# Designing a minibinder for a bacterial nucleotidyltransferase domain

The binder covers an exposed helix and a neighbouring strand on a bacterial polymerase beta nucleotidyltransferase domain-containing protein. This surface mixes aromatic, aliphatic and charged side chains, and the binder lays two helices across it.

Target: MTDLNKLIEELNSELKKLYPDYNGVYFHGSRLKEKAQDDSDYDLVFIFNREIDWRFEEEIWRIVYNYDLKYNIIIDARIYSTTKIKSPLTPFKESVLSKSKYYAA

Starting binder: NAIERLKALAARVLPALPRLVPRRIAEAVEEDGFDEELVRQYLAMGRRLAAHFEEAYQAKLRRAEEEERRRQ

In silico complex, binder last:
């Protein structure tokens, strides 16, 4: 992994500055080099203490794309509230909660 | 080469954007059930995000091309 800690530190710093209710980010899974059809370098799940709707998701995705360009990477970003990451559970959310590393802002 | 890296990145990102939006729609339907207006909003959002990436990419590409010309 090329610079995960620097990437996360910058994302956490910017998001906390812009959004005081930002809690942190889950890094879900490792970058898988053996999958040539893998369409992302980092799977990140951002957690906020607010209701999440498509307008807010768009705001976050716009910010994240700047990091794609800056670091020459593809970030697969998902956004959940502190409550919605736990309910209703889906196979994806279960995997995030059980297999991800969390980086608090 | 900065120009080549930017073009390679765009070649990866632009095909991936059409898959991210349908996947997010599928997740929302699984979580909250089908809502036609919500689906429309995610589709419109996908078009805006693609335009946003394209604008930012072209701006960076123009700057990289300008820098290359100045070095020649």
């Amino acid at each position: 992994m090329t610079d995960l800690n620097k990437l996360i530190e910058e994302l956490n710093s910017e998001l906390k500055k812009l959004y005081p209710d930002y809690n942190g980010v889950y890094f879900h899974g490792s970058r898988l080099k053996e999958k040539a059809q893998d369409d992302s370098d980092y799977d990140l799940v951002f957690i906020f203490n607010r209701e999440i709707d498509w307008r807010f998701e768009e705001e976050i995705w716009r910010i994240v794309y700047n990091y794609d360009l800056k670091y020459n990477i593809i970030i697969d970003a998902r956004i959940y509230s502190t409550t919605k990451i736990k309910s209703p559970l889906t196979p994806f959310k279960e995997s995030v909660l059980s297999k991800s590393k969390y980086y608090a802002a | 080469n900065a120009i080549e890296r930017l073009k390679a990145l765009a070649a990866r990102v632009l095909p991936a954007l059409p898959r991210l939006v349908p996947r997010r729609i599928a997740e929302a339907v699984e979580e909250d059930g089908f809502d036609e207006e919500l689906v429309r909003q995610y589709l419109a959002m996908g078009r805006r995000l693609a335009a946003h990436f394209e604008e930012a990419y072209q701006a960076k590409l123009r700057r990289a091309e300008e820098e290359e010309r100045r070095r020649q």

Every structure and outcome here is a model's prediction, untested by experiment. Each mutant is compared with the working design, the best so far. Changed residues always belong to the binder, and their contact partners to the target.

## 1. Val13→Ile, Arg23→Glu, Glu31→His

In the first binder helix, Val13 rests on target Ile74, Arg23 pairs with Asp76, and Glu31 binds Tyr80 and Lys93. The mutant comes out far behind in the prediction. It cannot be placed reliably, so new contacts are unknown; giving up salt bridges is a plausible cause.

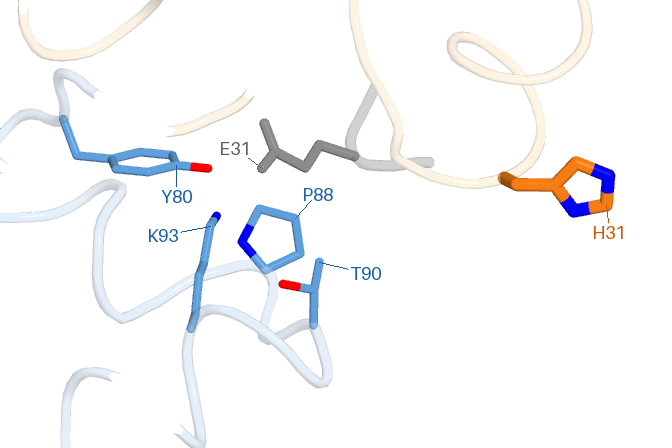
Glu31→His, overlaid on the earlier pose near Tyr80 and Lys93, with the old side chain gray, the new one orange and target residues blue. In every panel, a dashed line is a polar contact in that particular model; the discussion ignores those that don't recur across predictions.

## 2. Glu31→Trp, Tyr42→Ala, Met45→Ile

Glu31 pairs with target Lys93. In the second helix, Tyr42 lies against Trp54 and hydrogen-bonds to Glu57, while Met45 meets Glu58 and Trp61. The prediction puts this mutant far behind, again with an uncertain placement. Losing the charge pair or the tyrosine ring could be responsible.

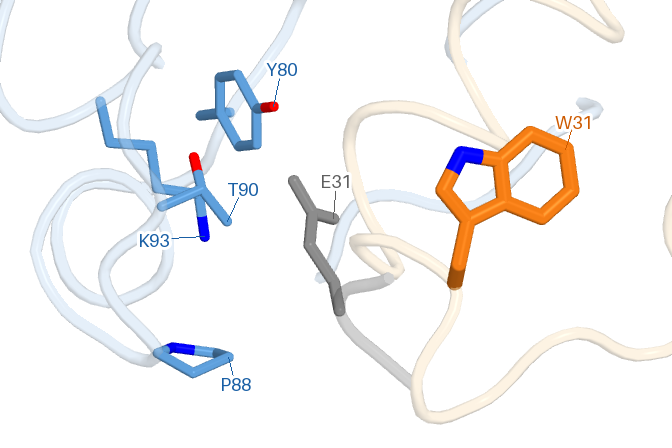
Glu31→Trp, overlaid on the earlier pose near target Tyr80 and Lys93.

## 3. Ala16→Met, Leu17→Ile, His52→Phe

Ala16 has no lasting contact, Leu17 touches target Tyr65, and His52 hydrogen-bonds to Arg62. This mutant comes out far ahead and becomes the working design. Met16 reaches Ile74, Ile17 keeps Tyr65, and Phe52 lies against Arg62 and Tyr65. Added nonpolar contact probably outweighs the lost hydrogen bonds, including binder Glu31's to Tyr80, though no change earns the credit alone.

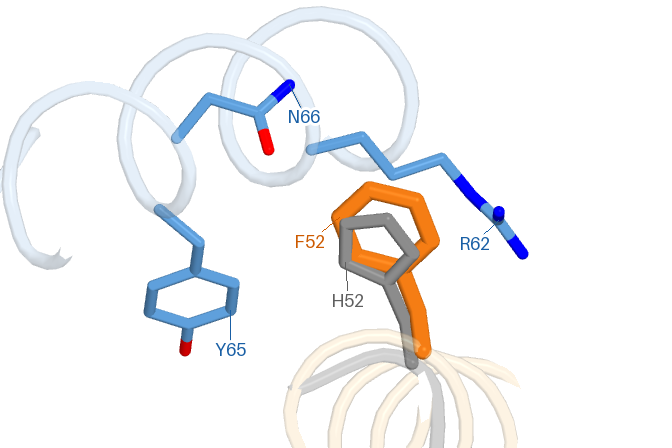
His52→Phe beside target Arg62, Tyr65 and Asn66.

## 4. Leu6→Ala, Leu9→Gln, Glu27→Lys

Leu6 grazes target Leu69, Leu9 nestles among Leu69, Asn72, Ile73 and Ile74, and Glu27 pairs with Arg78. The mutant falls behind. Ala6 loses touch and Gln9 retains only Asn72, while Lys27 turns to Glu57, Tyr80 and the Ile79 backbone. These new partners apparently cannot offset the lost packing and original salt bridge.

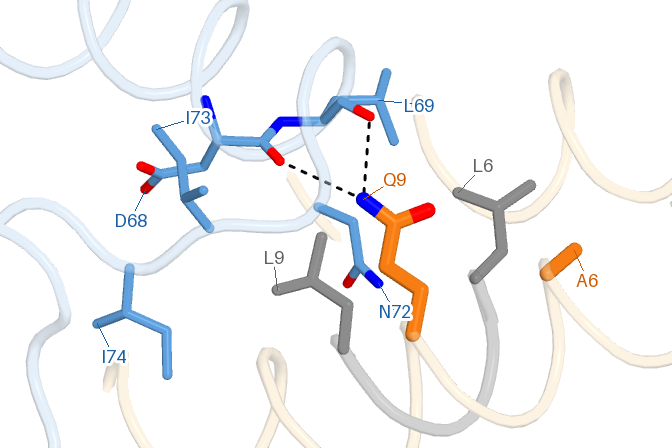
Leu9→Gln and Leu6→Ala near target Leu69, Asn72, Ile73 and Ile74.

## 5. Ala11→Thr, Glu30→Trp

Neither original residue holds a steady contact with the target. The mutant comes out behind. The replacements make no lasting contact either, so the contacts leave this result unexplained.

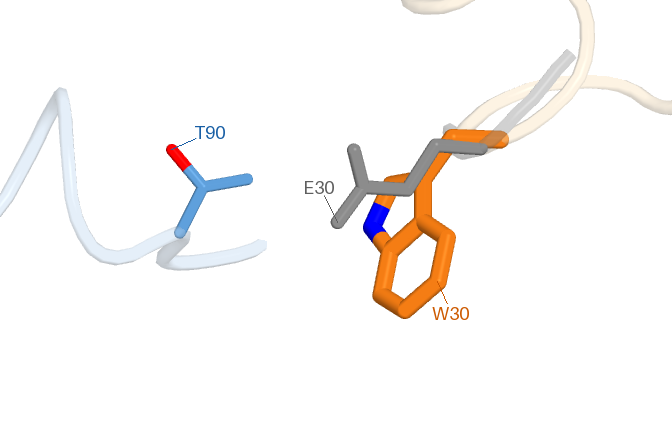
Glu30→Trp near target Thr90.

## 6. Arg12→Glu, Arg48→His

Arg12 pairs with target Asp41 and leans on Ile74; Arg48 pairs with Glu58, close to the like charge of Arg62. In the prediction, the mutant trails. Glu12 keeps Ile74 and His48 hydrogen-bonds to Glu58, but both salt bridges disappear. These acidic target sites may prefer positive partners.

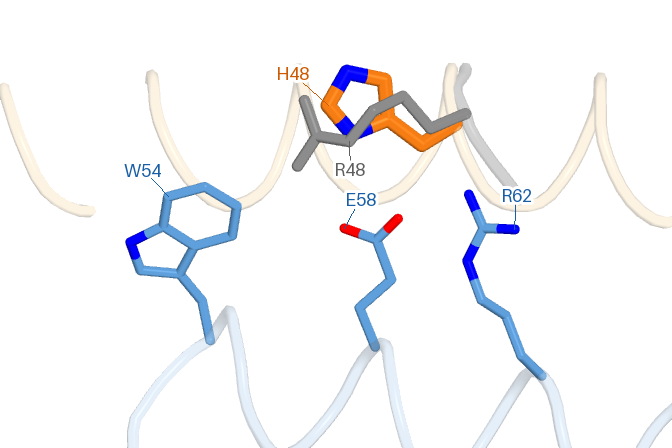
Arg48→His among target Trp54, Glu58 and Arg62.

## 7. Met45→Ala, Phe52→Asn, Ala56→Asn

Met45 contacts target Trp54 and Glu58, Phe52 covers Arg62 and Tyr65, and Ala56 brushes Asn66 and Leu69. The result lands far behind. Asn52 and Asn56 hydrogen-bond to Arg62 and Asn66 respectively, but Ala45 loses Trp54 and Asn52 loses Tyr65. Exposed hydrogen bonds compete with water and probably repay little of the lost aromatic contact.

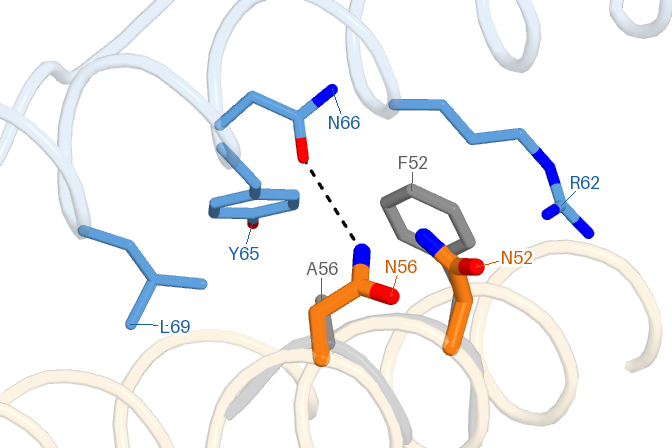
Phe52→Asn and Ala56→Asn along target Arg62, Tyr65, Asn66 and Leu69.

## 8. Leu9→Ala, Arg19→His

Leu9 fills the target patch from Leu69 to Ile74, whereas Arg19 now has no steady partner. This mutant finishes far behind. Ala9 no longer reaches Ile73 or Ile74, and binder Val13 also loses Ile74. His19 remains unengaged, making the underfilled hydrophobic patch the likelier cause.

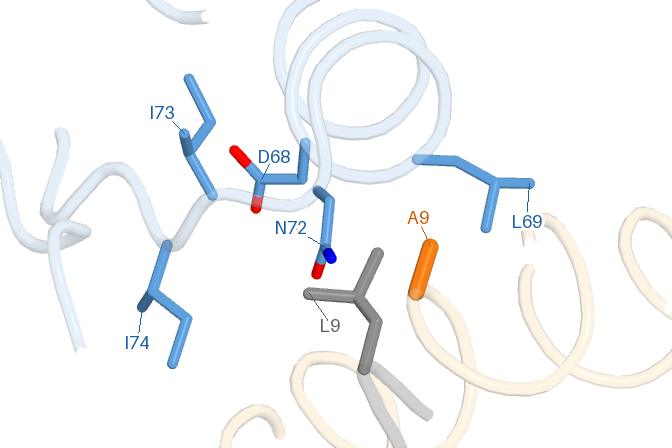
Leu9→Ala facing target Leu69, Asn72, Ile73 and Ile74.

## 9. Arg23→Met, Leu38→Val, Phe52→Gln

Arg23 pairs with target Asp76 and lies along Arg78, Leu38 skims Trp54, and Phe52 meets Arg62 and Tyr65. The prediction places the mutant behind. Met23 keeps Arg78 without the salt bridge, Val38 loses touch, and Gln52 hydrogen-bonds to Arg62 but leaves Tyr65. Any of these losses could contribute.

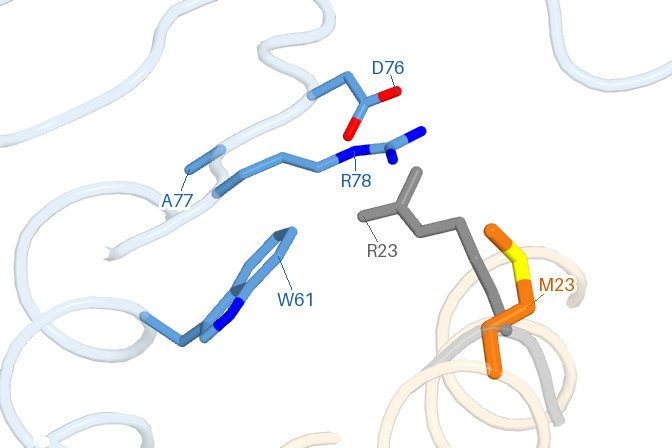
Arg23→Met near target Asp76 and Arg78.

## 10. Leu20→Ile, Glu31→Lys

Leu20 sits against target Trp61, and Glu31 pairs with Lys93. The mutant comes out far behind. Ile20 preserves the Trp61 contact, while Lys31 loses the salt bridge and approaches Lys84. Trading attraction for repulsion is the likely cost.

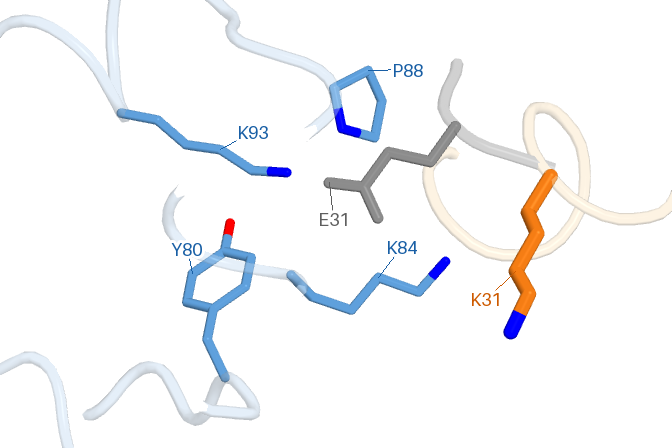
Glu31→Lys near target Lys84 and Lys93.

## 11. Leu9→His, Arg19→Val, Ala56→Val

Leu9 occupies the patch around target Ile74, Arg19 is unengaged, and Ala56 lightly meets Asn66 and Leu69. This combination falls behind. His9 hydrogen-bonds to the Asp68 and Ile73 backbones but loses Ile74; Val19 grazes Gln37, and Val56 gains Tyr65 and Leu69. Binder Ile17 and Leu20 lose their aromatic partners, so disturbed packing may outweigh the additions.

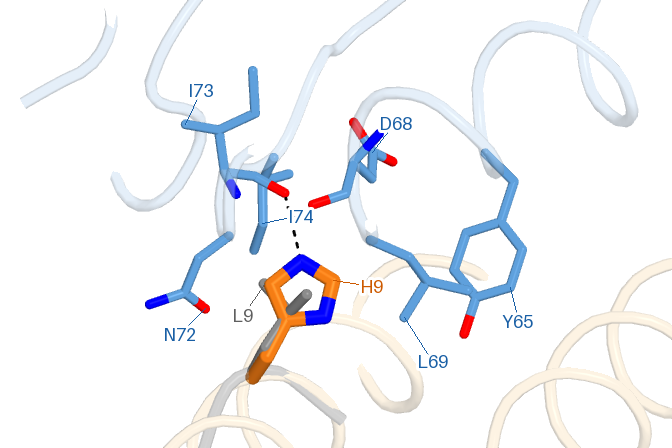
Leu9→His among target Asp68, Leu69, Asn72, Ile73 and Ile74.

## 12. Leu49→Arg, Phe52→Thr

Leu49 lies among target Glu58, Trp61 and Tyr65, with Phe52 nearby on Arg62 and Tyr65. The mutant ends up far behind. Arg49 keeps both rings and hydrogen-bonds to Tyr65, but Thr52 hardly reaches Arg62, and binder Ile17 and Leu20 lose their contacts. A charge and a small polar group probably suit this aromatic surface poorly.

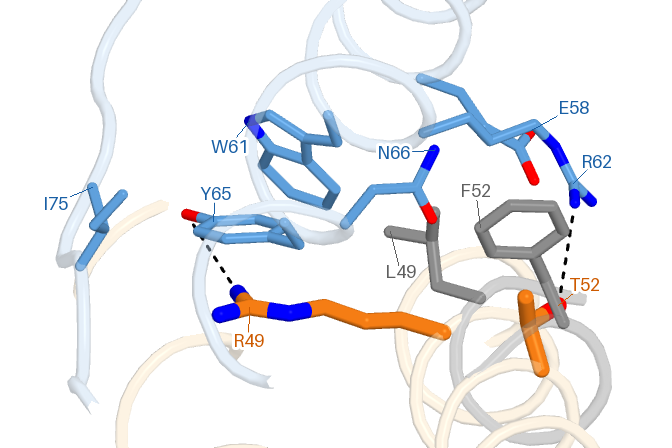
Leu49→Arg and Phe52→Thr near target Trp61, Arg62 and Tyr65.

## 13. Pro15→Asp, Gln41→Asn

Pro15 has no lasting target contact, and Gln41 rests on Trp54. The mutant comes out ahead, and both changes enter the working design. Asp15 stays unengaged, Asn41 keeps Trp54, and binder Arg12 loses its salt bridge to target Asp41. The contacts do not explain the gain, although removing a proline might steady the first helix.

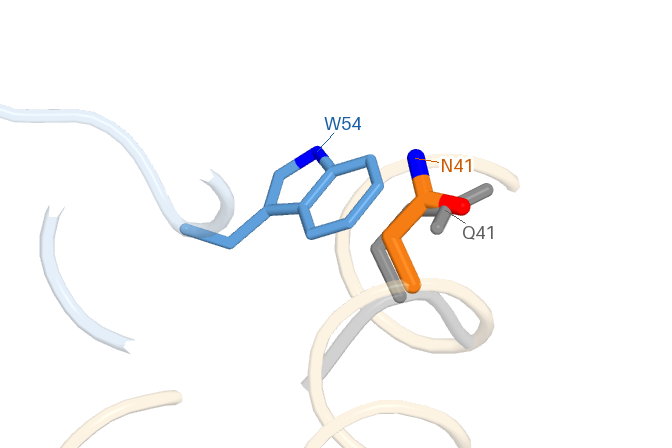
Gln41→Asn beside target Trp54.

## 14. Leu20→Ala, Met45→Val

Leu20 now only brushes target Asp76, while Met45 spans Trp54, Glu58 and Trp61. The prediction leaves this mutant behind. Val45 keeps the same partners, Ala20 has no steady one, and binder Leu49 loses Glu58. The smaller side chains may leave the interface less well filled.

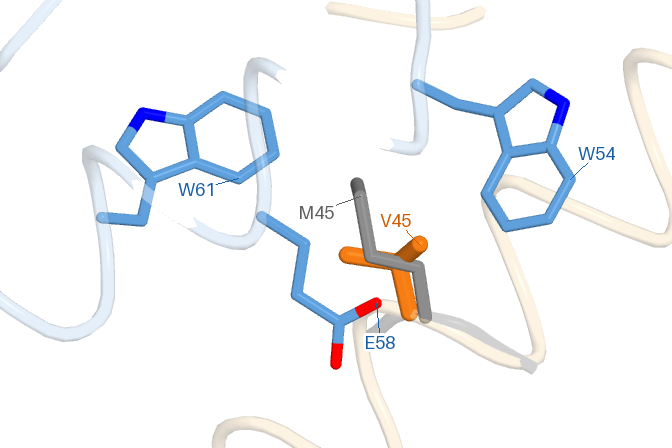
Met45→Val against target Trp54, Glu58 and Trp61.

## 15. Arg5→Glu, Lys7→Glu, Leu20→Ala

Arg5 grazes target Asn72, Lys7 has no partner, and Leu20 skims Asp76. The mutant comes out far behind. Contacts shift little: Ala20 brushes Trp61, and binder Arg12 regains Asp41. The cause is unclear, but lost bulk or added negative charge near acidic target residues could matter.

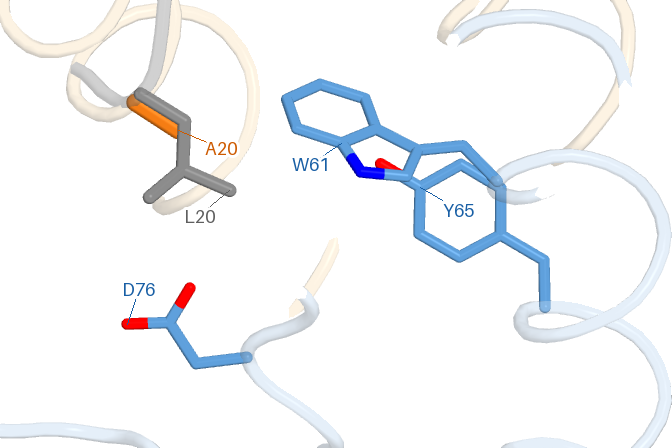
Leu20→Ala near target Trp61, Tyr65 and Asp76.

## 16. Arg24→Tyr, Glu31→Gly

Arg24 forms a salt bridge with target Glu57, as Glu31 does with Lys93. This mutant falls far behind, and its position on the target is uncertain. Neither replacement can preserve its charge pair, and glycine may also loosen the helix.

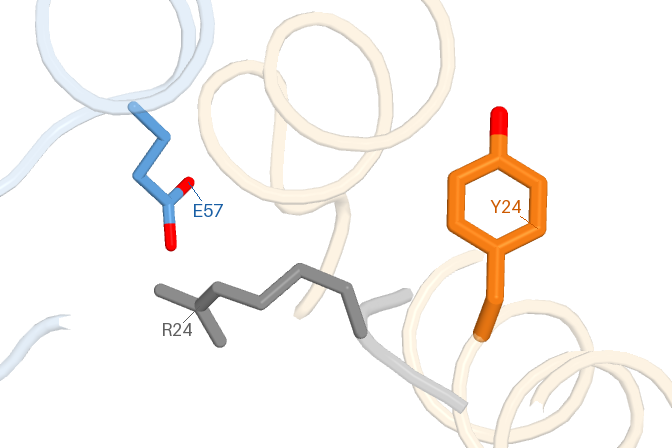
Arg24→Tyr, overlaid on the earlier pose beside target Glu57.

## 17. Ala8→Glu, Met16→Val, Ala56→Asn

Ala8 is unengaged, Met16 leans on target Ile74, and Ala56 lightly touches Asn66 and Leu69. The mutant trails in the prediction. Glu8 finds no partner and Asn56 hydrogen-bonds to Asn66, but Val16 scarcely reaches Ile74, which binder Leu9 also loses. Poorer coverage of Ile74 is a plausible reason.

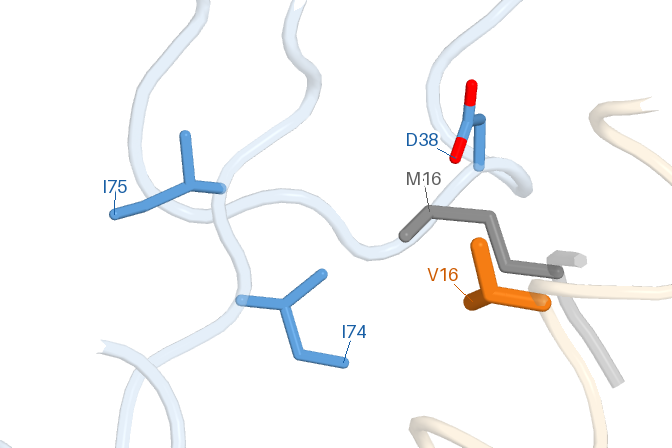
Met16→Val near target Ile74 and Ile75.

## 18. Arg5→Thr, Phe52→Tyr, Ala56→Trp

Arg5 skims target Asn72, Phe52 rests on Arg62, and Ala56 grazes Asn66 and Leu69. The prediction puts the mutant far behind. Tyr52 adds a hydrogen bond to Asn66 and Trp56 presses against Asn66 and Leu69, yet binder Val13 and Phe53 lose Tyr65. The extra bulk may push these neighbours away.

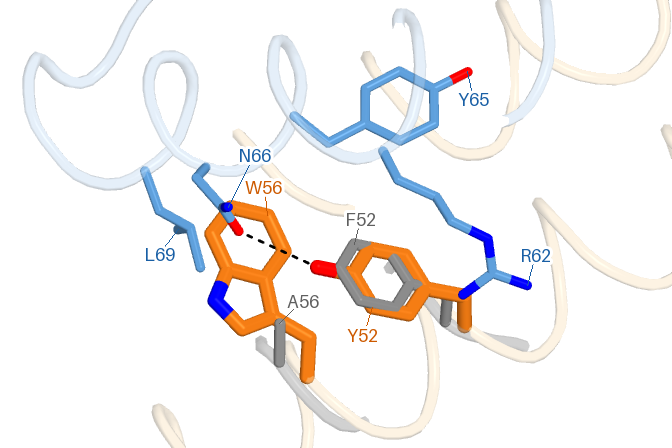
Phe52→Tyr and Ala56→Trp along target Arg62, Tyr65, Asn66 and Leu69.

## 19. Arg5→Glu, Met45→Val

Arg5 lightly meets target Asn72, and Met45 covers Trp54, Glu58 and Trp61. The mutant comes out about level, and the working design stays. Both replacements keep those partners. Their apparent tolerance points to Leu20→Ala as the cost in mutant 14, and to that change or Lys7→Glu in mutant 15.

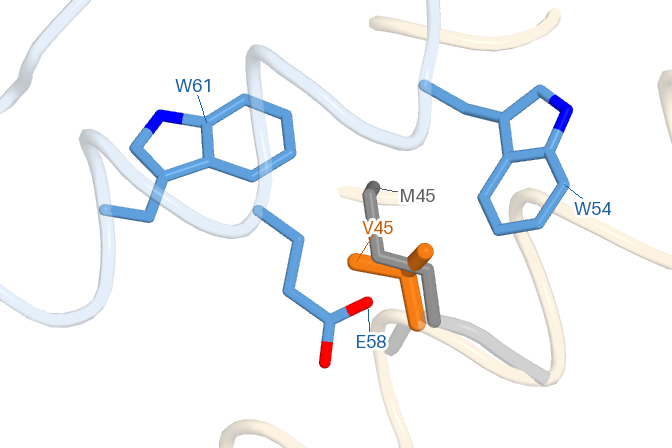
Met45→Val facing target Trp54, Glu58 and Trp61.

## What the predictions favor

The best design is mutant 13, far ahead of the start in the prediction and with a confidently modelled interface. It carries Pro15→Asp, Ala16→Met, Leu17→Ile, Gln41→Asn and His52→Phe.

Final binder: NAIERLKALAARVLDMIPRLVPRRIAEAVEEDGFDEELVRNYLAMGRRLAAFFEEAYQAKLRRAEEEERRRQ

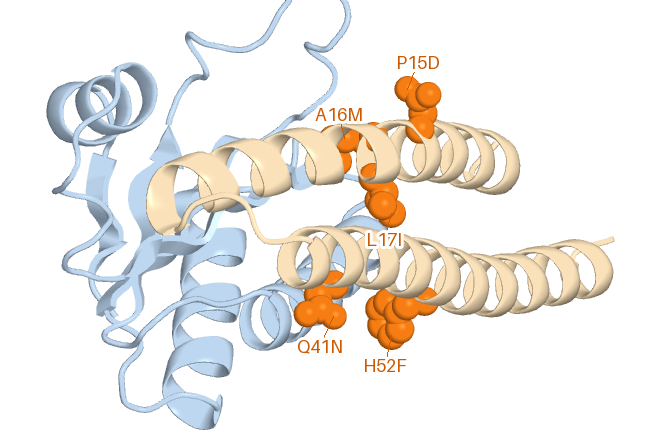
The final complex, with the target pale blue, the binder pale orange and side chains that differ from the start as orange spheres.

Because changes came in groups, individual preferences remain inferences. The predictions favor nonpolar coverage of target Leu69, Ile73 and Ile74 by binder Leu9, Val13 and Met16. Along the target helix, they favor binder Tyr42 at Trp54 and Glu57, methionine or valine at 45, Leu49 at Trp61 and Tyr65, Ile17 and Phe53 at Tyr65, and Phe52 at Arg62.

Around this core, they favor complementary charges: binder Arg23, Arg24 and Arg48 opposite target Asp76, Glu57 and Glu58, and binder Glu27 and Glu31 opposite Arg78 and Lys93. Every mutant replacing Glu31 falls far behind. The predictions argue against breaking these pairs, shrinking Leu9, Met16 or Leu20, crowding position 56, and trading nonpolar packing for exposed hydrogen bonds.